# Substitutions in a minibinder against a rhodanese domain-containing protein

The target was a rhodanese domain-containing protein.

Target sequence: MIPAIIVGTLAAAAAYTFTGDNLVSSKEAKKLIRSGKIKKVIDVRTITEYRAGHYRGAIHIPVSKINRKTTTELPKKGLLVYCNTGQRARFAAEKLEELGFEDVYYIAGHYSSLK

Starting binder sequence: NQEEEEEELRMLEDAIDILFAAMDDQMDRLMRRMAESGGSLEEIITYVILRFISSIIQHFLMSILEEIREEIEQQ

Structure prediction before any mutation:
Amino acid sequence: MIPAIIVGTLAAAAAYTFTGDNLVSSKEAKKLIRSGKIKKVIDVRTITEYRAGHYRGAIHIPVSKINRKTTTELPKKGLLVYCNTGQRARFAAEKLEELGFEDVYYIAGHYSSLK
Amino acid sequence: NQEEEEEELRMLEDAIDILFAAMDDQMDRLMRRMAESGGSLEEIITYVILRFISSIIQHFLMSILEEIREEIEQQ
Repeated sequence: MIPAIIVGTLAAAAAYTFTGDNLVSSKEAKKLIRSGKIKKVIDVRTITEYRAGHYRGAIHIPVSKINRKTTTELPKKGLLVYCNTGQRARFAAEKLEELGFEDVYYIAGHYSSLK
Repeated sequence: NQEEEEEELRMLEDAIDILFAAMDDQMDRLMRRMAESGGSLEEIITYVILRFISSIIQHFLMSILEEIREEIEQQ
């Protein structure tokens, strides 16, 4: 008998990116951008990844560097966060909410899906 | 001293971001491989395990980083 709690814990950790409350599809993210509900798009990847190509106009803050000091210039509402797979993006979105930002969303995919 | 500790923190932050990017790259490479092949059972299991391990490492390292940042800030 394998405890259902052990299996459930493993599944939840593996599904981390896809179970966040702030997750939106790329289609929904584009709608939020067009409507003006998203004020800024945030790239939480490394500087090397950012320099290789990023969403036009994205603000760059690597996930490890998100804190009160680095986010002082961000609008208080309407943030969309991305990385490549959503793993870093979910963590960043939840950190931003912890810092007091509202209407924070992330996608589980690459910024090219937002074209 | 405080300046040295802040530089070491910056170096740690950079190393952590690079590690997360490497894990993300591996997840992305495997996803593309599965899309091309139709997704064998072995590939699917490997992907689930990689996602699981990556999630654990991410939360652990970010927790440690936050503790170190707080210690330096209190000096």

All structures and binding effects described here are computed estimates, and only experiments could confirm them.

## Trial 1: Q58M and H59F

The predicted result of Q58M with H59F was a neutral change. In the binder's second helix, M58 lay against target Q87, R88 and F91 but gave up glutamine's hydrogen bond to the Q87 backbone. H59 had rested against target Y16 and F91, whereas F59 only grazed F91. Added nonpolar contact may have offset these losses. The starting sequence remained the working design.

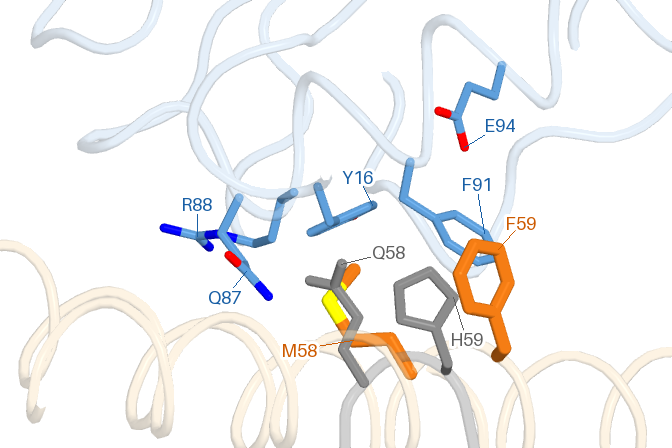
Q58M and H59F near target Y16, Q87, R88 and F91, with old side chains gray, new ones orange and target residues blue. In every panel, a dashed line is a polar contact in that particular model; some don't hold up in repeat predictions, and the text doesn't count them.

## Trial 2: I18E and S55V

Predicted affinity with I18E and S55V improved over the working design. In the first helix, E18 made fuller contact with target T46 than isoleucine had. S55 had touched target A13, while V55 reached target Y16 and Q87, where its branched, nonpolar side chain plausibly filled space better. Neighboring binder S54 also gained hydrogen bonds to Q87. Neither substitution could be credited alone, and both were carried forward.

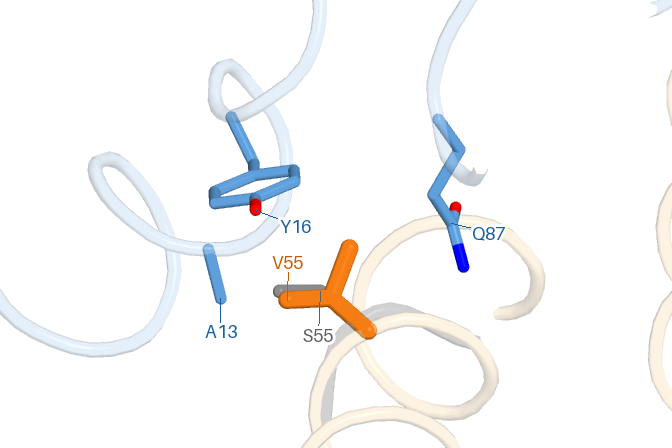
S55V beside target A13, Y16 and Q87.

## Trial 3: D24N and E66D

The computed binding call for D24N with E66D was a large loss, and the binder could no longer be placed reliably. D24, in the first helix, had hydrogen-bonded to target T85 and formed a salt bridge with target R88, which uncharged asparagine cannot do. E66 had only brushed target K95, making D24N the likelier cause. Both were discarded.

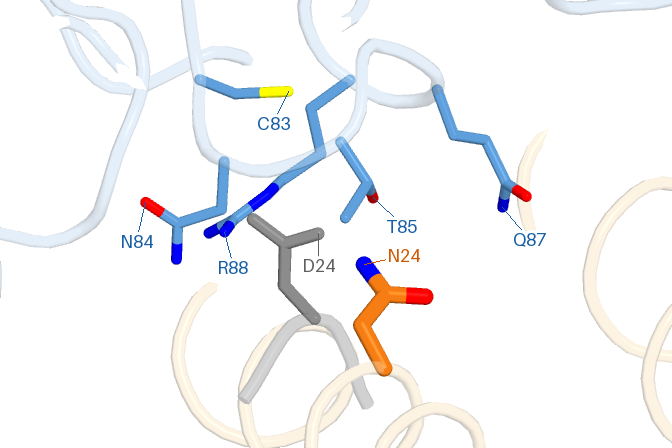
D24N near target N84, T85, Q87 and R88.

## Trial 4: R10Y and D24G

R10Y with D24G amounted to a major predicted setback, again without a dependable structure. Binder R10 had made only marginal contact with target K65. Glycine at position 24 removed the side chain that engaged target T85 and R88, and it also tends to destabilize helices. Suspicion again fell on losing D24, and the pair was dropped.

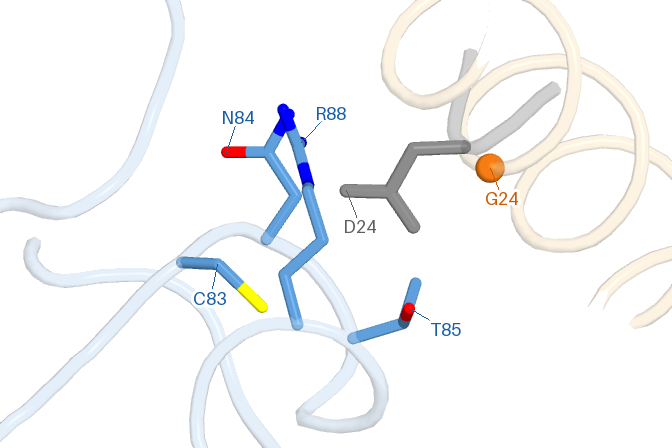
D24G beside target C83, N84, T85 and R88.

## Trial 5: E13S, F20Y and S54P

Modelled affinity with E13S, F20Y and S54P fell far below the working design, and the binding mode became uncertain. Binder E13 had paired with target K65, F20 had lain against target V63 and R88, and S54 had hydrogen-bonded to target Q87. Proline could have distorted the second helix, and tyrosine's hydroxyl might have fitted poorly near V63, but these effects were not separated. None was kept.

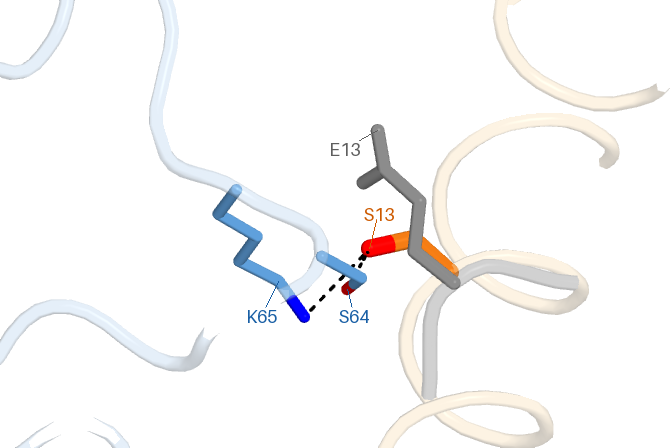
E13S next to target S64 and K65.

## Trial 6: A21R, R51L and R69S

For A21R, R51L and R69S, the prediction was a large loss. R21 pressed against target T46 and E49, which the small alanine had only skimmed. L51 touched target T17 and Q87, abandoning arginine's contacts with target A14 and F18. S69 lost the hydrogen bond to the target's S64 backbone. Binder V55 also separated from Q87, suggesting a less favorable seating. The working design stood.

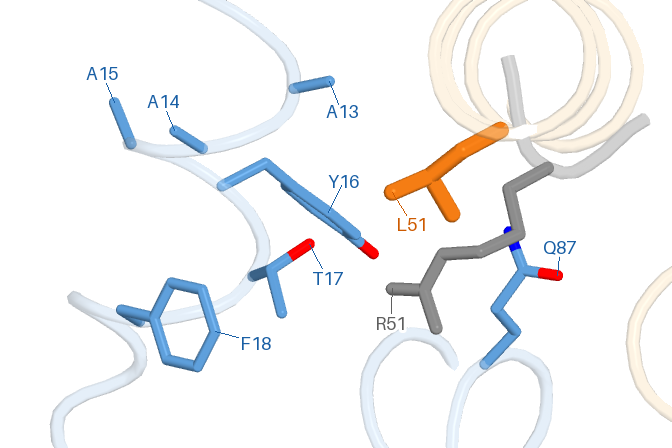
R51L among target A14, T17, F18 and Q87.

## Trial 7: R10E and E66D

The computed effect of R10E with E66D was neutral. E10, like the arginine before it, stayed at the fringe of target K65, while D66 formed a salt bridge with target K95 that brought no evident benefit. The pair was not adopted, but tolerance of E66D here strengthened the case against D24N in trial 3.

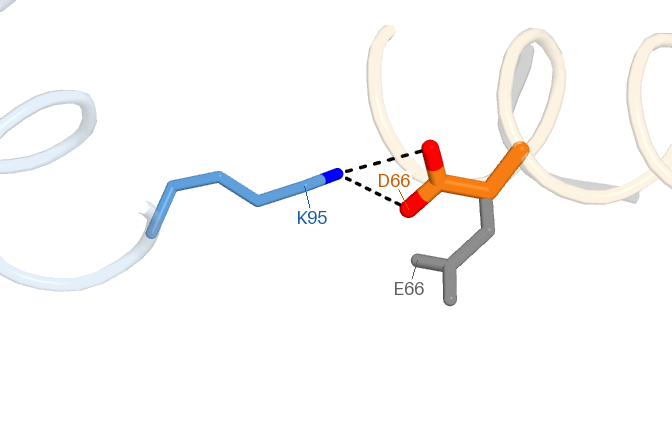
E66D beside target K95.

## Trial 8: D24N and R69E

Predicted affinity with D24N and R69E declined sharply, and no trustworthy complex emerged. The substitutions removed the charge facing target R88 and the arginine that donated a hydrogen bond to the target's S64 backbone. Every replacement of D24 had now ended this way, suggesting that it was an anchor, although R69E could have contributed. Neither was retained.

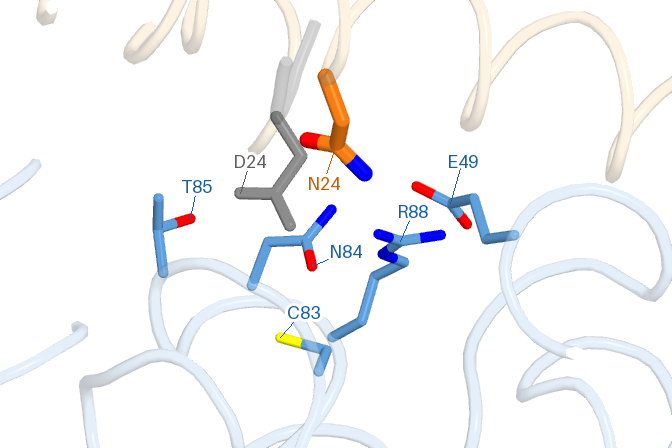
D24N amid target E49, N84, T85 and R88.

## Trial 9: E13Q and E18D

The modelled binding call for E13Q with E18D was no change. Q13 lost the salt bridge to target K65 but stayed against it and added a hydrogen bond to the target's S64 backbone. The shorter D18 scarcely reached target T46. Binder R69 also lost its bond to S64, so neither that bond nor the charge at position 13 appeared essential. The working design was unchanged.

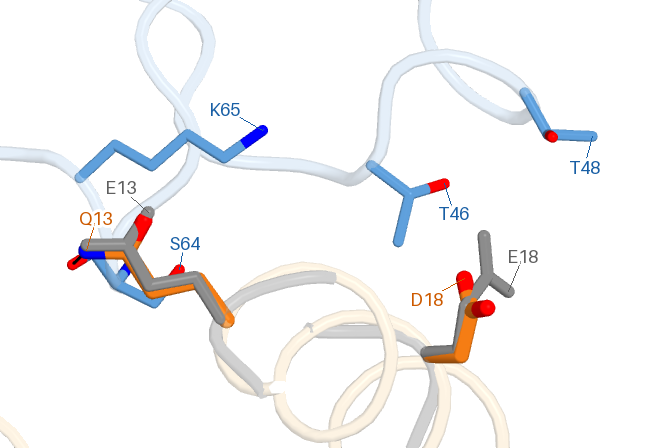
E13Q and E18D near target T46, S64 and K65.

## Trial 10: E13K, M27I and F52G

E13K, M27I and F52G together were a predicted improvement. K13 stayed against target S64 and K65 without the former salt bridge, and I27 lightly touched target T85 and Q87. G52 surrendered most of phenylalanine's contact with target L10 and A13, while binder I56 moved against A13. Removing the ring may have let the helices settle differently, but the contacts did not clearly explain the gain. All three entered the working design.

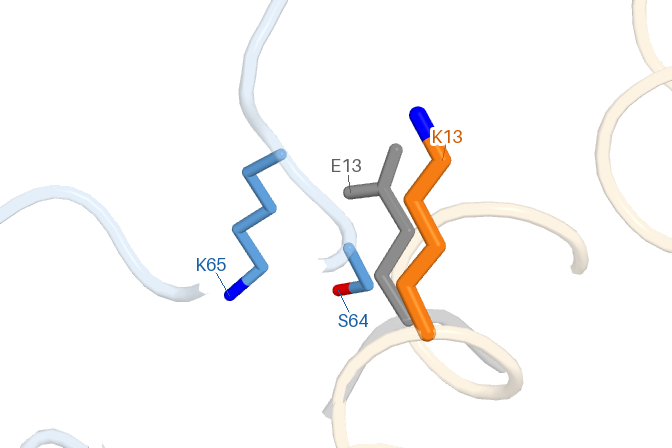
E13K alongside target S64 and K65.

## Trial 11: A21Y, H59N and L65W

Computed affinity with A21Y, H59N and L65W dropped steeply, leaving the binder's placement unresolved. Tyrosine may have crowded the space that A21 occupied near target T46, E49 and R88. Asparagine removed the ring that had met target Y16 and F91, and tryptophan added bulk near target S64. Any of these could have mattered, and all were set aside.

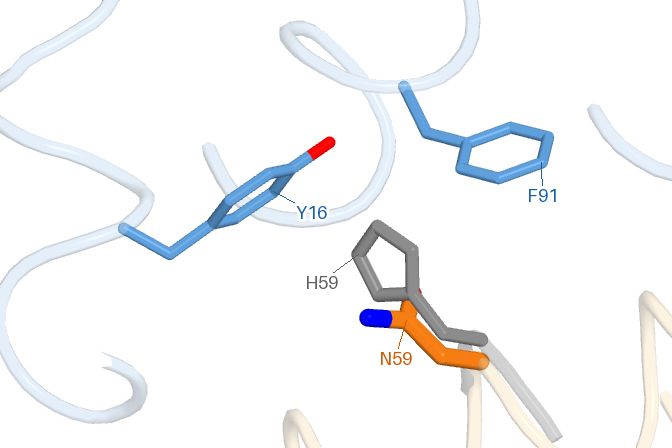
H59N near target Y16 and F91, with the variant overlaid on the earlier design's pose.

## Trial 12: E18D, I53V and Q58Y

Binding with E18D, I53V and Q58Y was predicted to be much weaker. D18 drew back from target T46, and position 53 remained marginal to target L10. Y58 exchanged glutamine's hydrogen bonds to target Q87 for contact with target V63 and F91, while binder F20 lost V63. Since methionine had been tolerated at position 58, the ring's bulk seemed a likelier problem than lost hydrogen bonds alone. The variant was dropped.

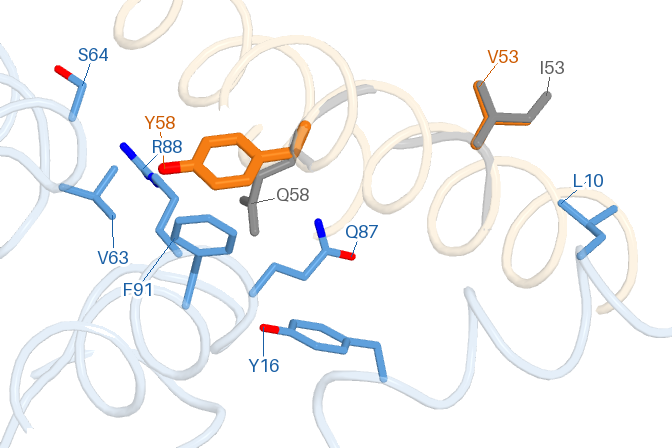
Q58Y and I53V with target L10, V63, Q87 and F91.

## Trial 13: K13G, E18K and R51H

K13G, E18K and R51H added up to a neutral change in the prediction. G13 hydrogen-bonded to target S64 through its backbone, which requires no side chain, and K18 only skimmed target T46. Unlike the earlier leucine, H51 preserved contact with target A14 and F18, and it added hydrogen bonds to the A14 backbone and target T17. The working design was kept.

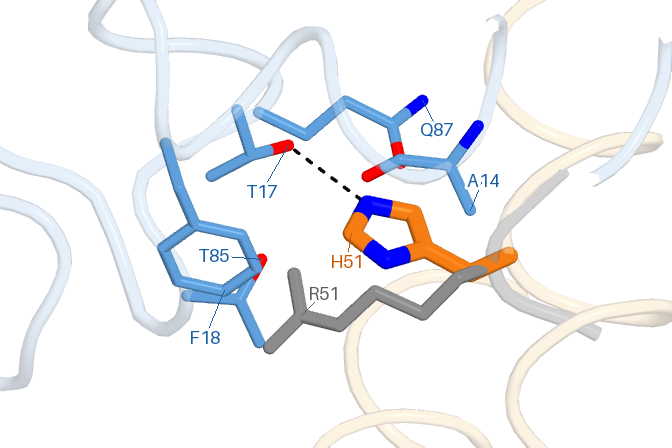
R51H beside target A14, T17 and F18.

## Trial 14: A21E and Y47M

Estimated affinity with A21E and Y47M was far below that of the working design, with no credible bound arrangement. Binder Y47 had only grazed target F18. E21 would have put a negative charge near target E49, but arginine and tyrosine at position 21 had also accompanied large losses, so limited room was the simpler inference. Neither substitution was carried forward.

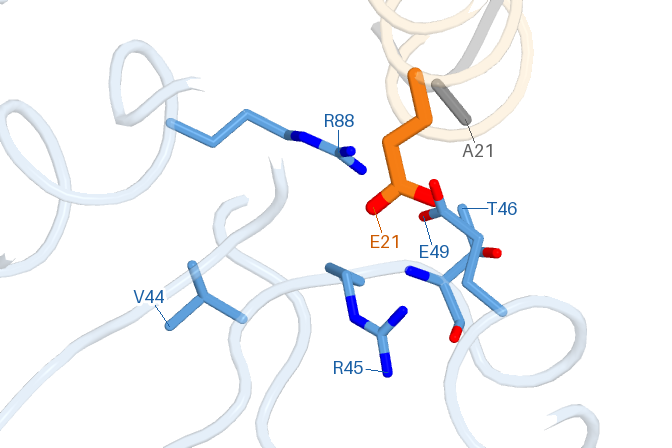
A21E near target T46, E49 and R88, with the variant superimposed on the earlier design's pose.

## Trial 15: F20L and M62Y

The computed call for F20L with M62Y was no change in binding. L20 lost target V63 and kept only slight contact with target R88. From the second helix, Y62 reached V63 while preserving methionine's contacts with target S64 and F91. One ring may have compensated for the other, and the pair was not adopted.

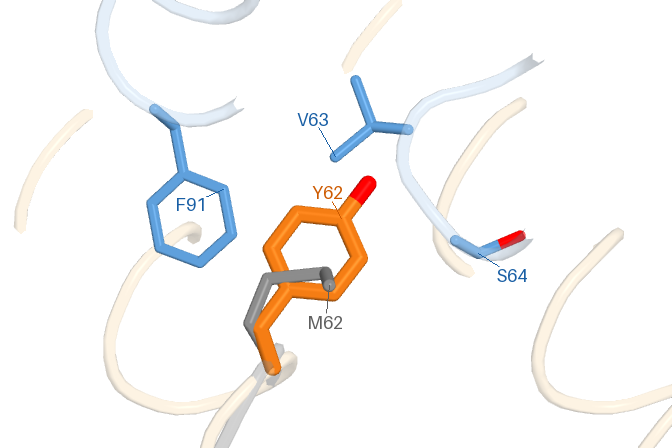
M62Y against target V63, S64 and F91.

## Trial 16: R10E and D28I

In the model, R10E with D28I was an improvement. Neither original residue had held steady contact with the target. E10 now formed a salt bridge with target K65, and I28 settled against target N84 and T85, extending the first helix's contact beyond D24. R10E had brought no gain in trial 7, which hinted at a role for I28, although the background and partner substitution differed. Both joined the working design.

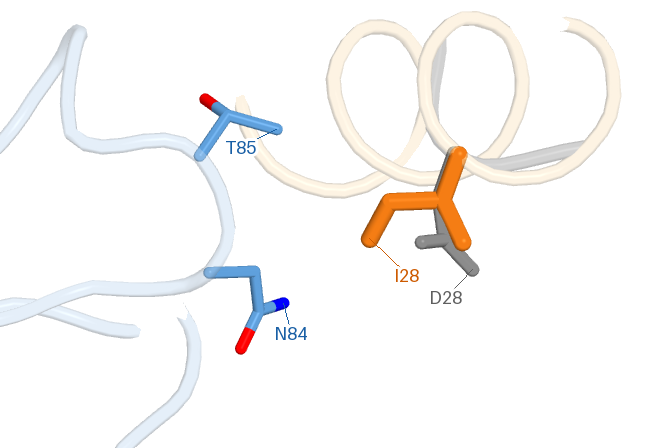
D28I beside target N84 and T85.

## Trial 17: V55I and I56L

Predicted affinity with V55I and I56L did not depart appreciably from the working design. I55 kept valine's contacts with target A13, Y16 and Q87, and L56 still met A13, consistent with a surface that accepts similar aliphatic side chains. Binder Q58 lost side-chain contact with Q87, while binder R51 gained a hydrogen bond to it. Neither substitution was kept.

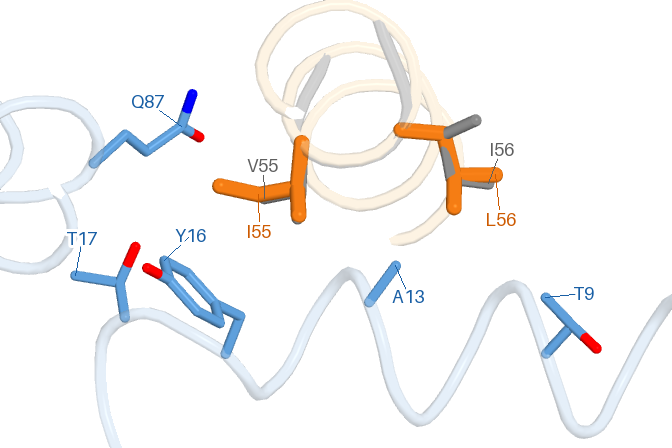
V55I and I56L near target A13, Y16 and Q87.

## Trial 18: E10Q and D17S

The predicted call for E10Q with D17S was a large loss, without a reliable model of the complex. Q10 removed the charge paired with target K65. S17 replaced an aspartate that had hydrogen-bonded to both the backbone and side chain of target S64. Earlier designs had held their position without E10, so D17S was the likelier cause. Both were discarded.

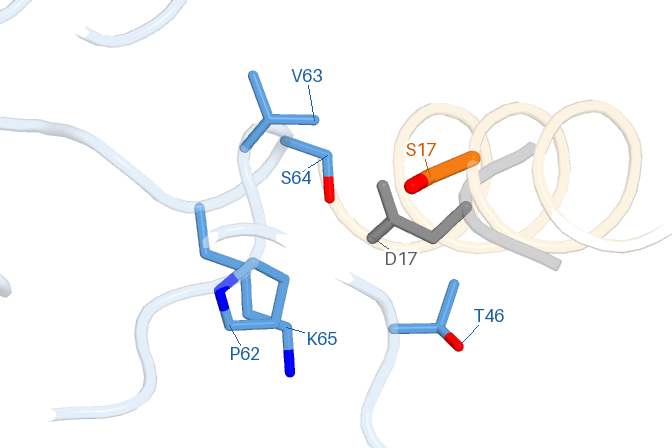
D17S near target V63, S64 and K65.

## The final design

The best design came from trial 16 and carried R10E, E13K, I18E, M27I, D28I, F52G and S55V. Its interface was modelled with confidence, and it was predicted to bind far better than the starting sequence.

Final binder sequence: NQEEEEEELEMLKDAIDELFAAMDDQIIRLMRRMAESGGSLEEIITYVILRGISVIIQHFLMSILEEIREEIEQQ

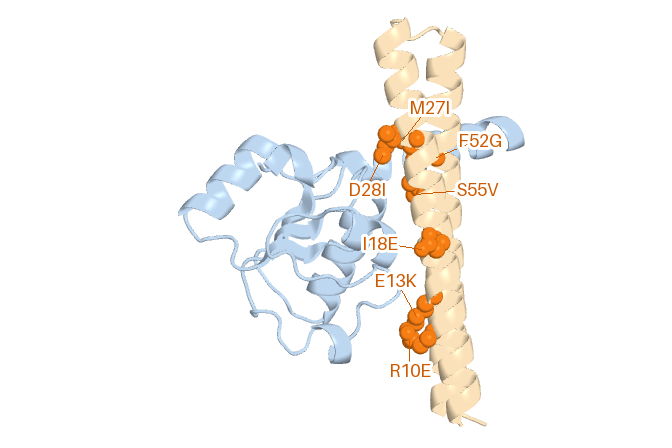
The final complex, with the target pale blue, the binder pale orange and side chains that differ from the start as orange spheres.

## What the target wants from a binder

No substitution was tested alone, so these preferences are inferences. On the binder's first helix, the predictions favored keeping D24 against target T85 and R88, and D17 against target S64. They also favored acidic residues at positions 10 and 14 near target K65, a small residue at 21, and isoleucine at 28 against target N84 and T85. Target V63 appeared to suit an aromatic partner, supplied by binder F20 or Y62. Positions 13 and 18 accepted varied chemistry.

On the second helix, the predictions favored aliphatic side chains at 55 and 56 against the target helix bearing A13 and Y16, with no need for a large residue at 52. Arginine or histidine suited position 51 near target A14 and F18. Binder S54 and Q58 supplied hydrogen bonds to target Q87, though methionine was tolerated at 58, and variants that fared well kept a ring at 59 near target F91.

The predictions argued against removing D17 or D24, enlarging A21, placing tyrosine at 58 or putting proline within the second helix. Replacing R69 also accompanied large losses, but always alongside other suspect substitutions.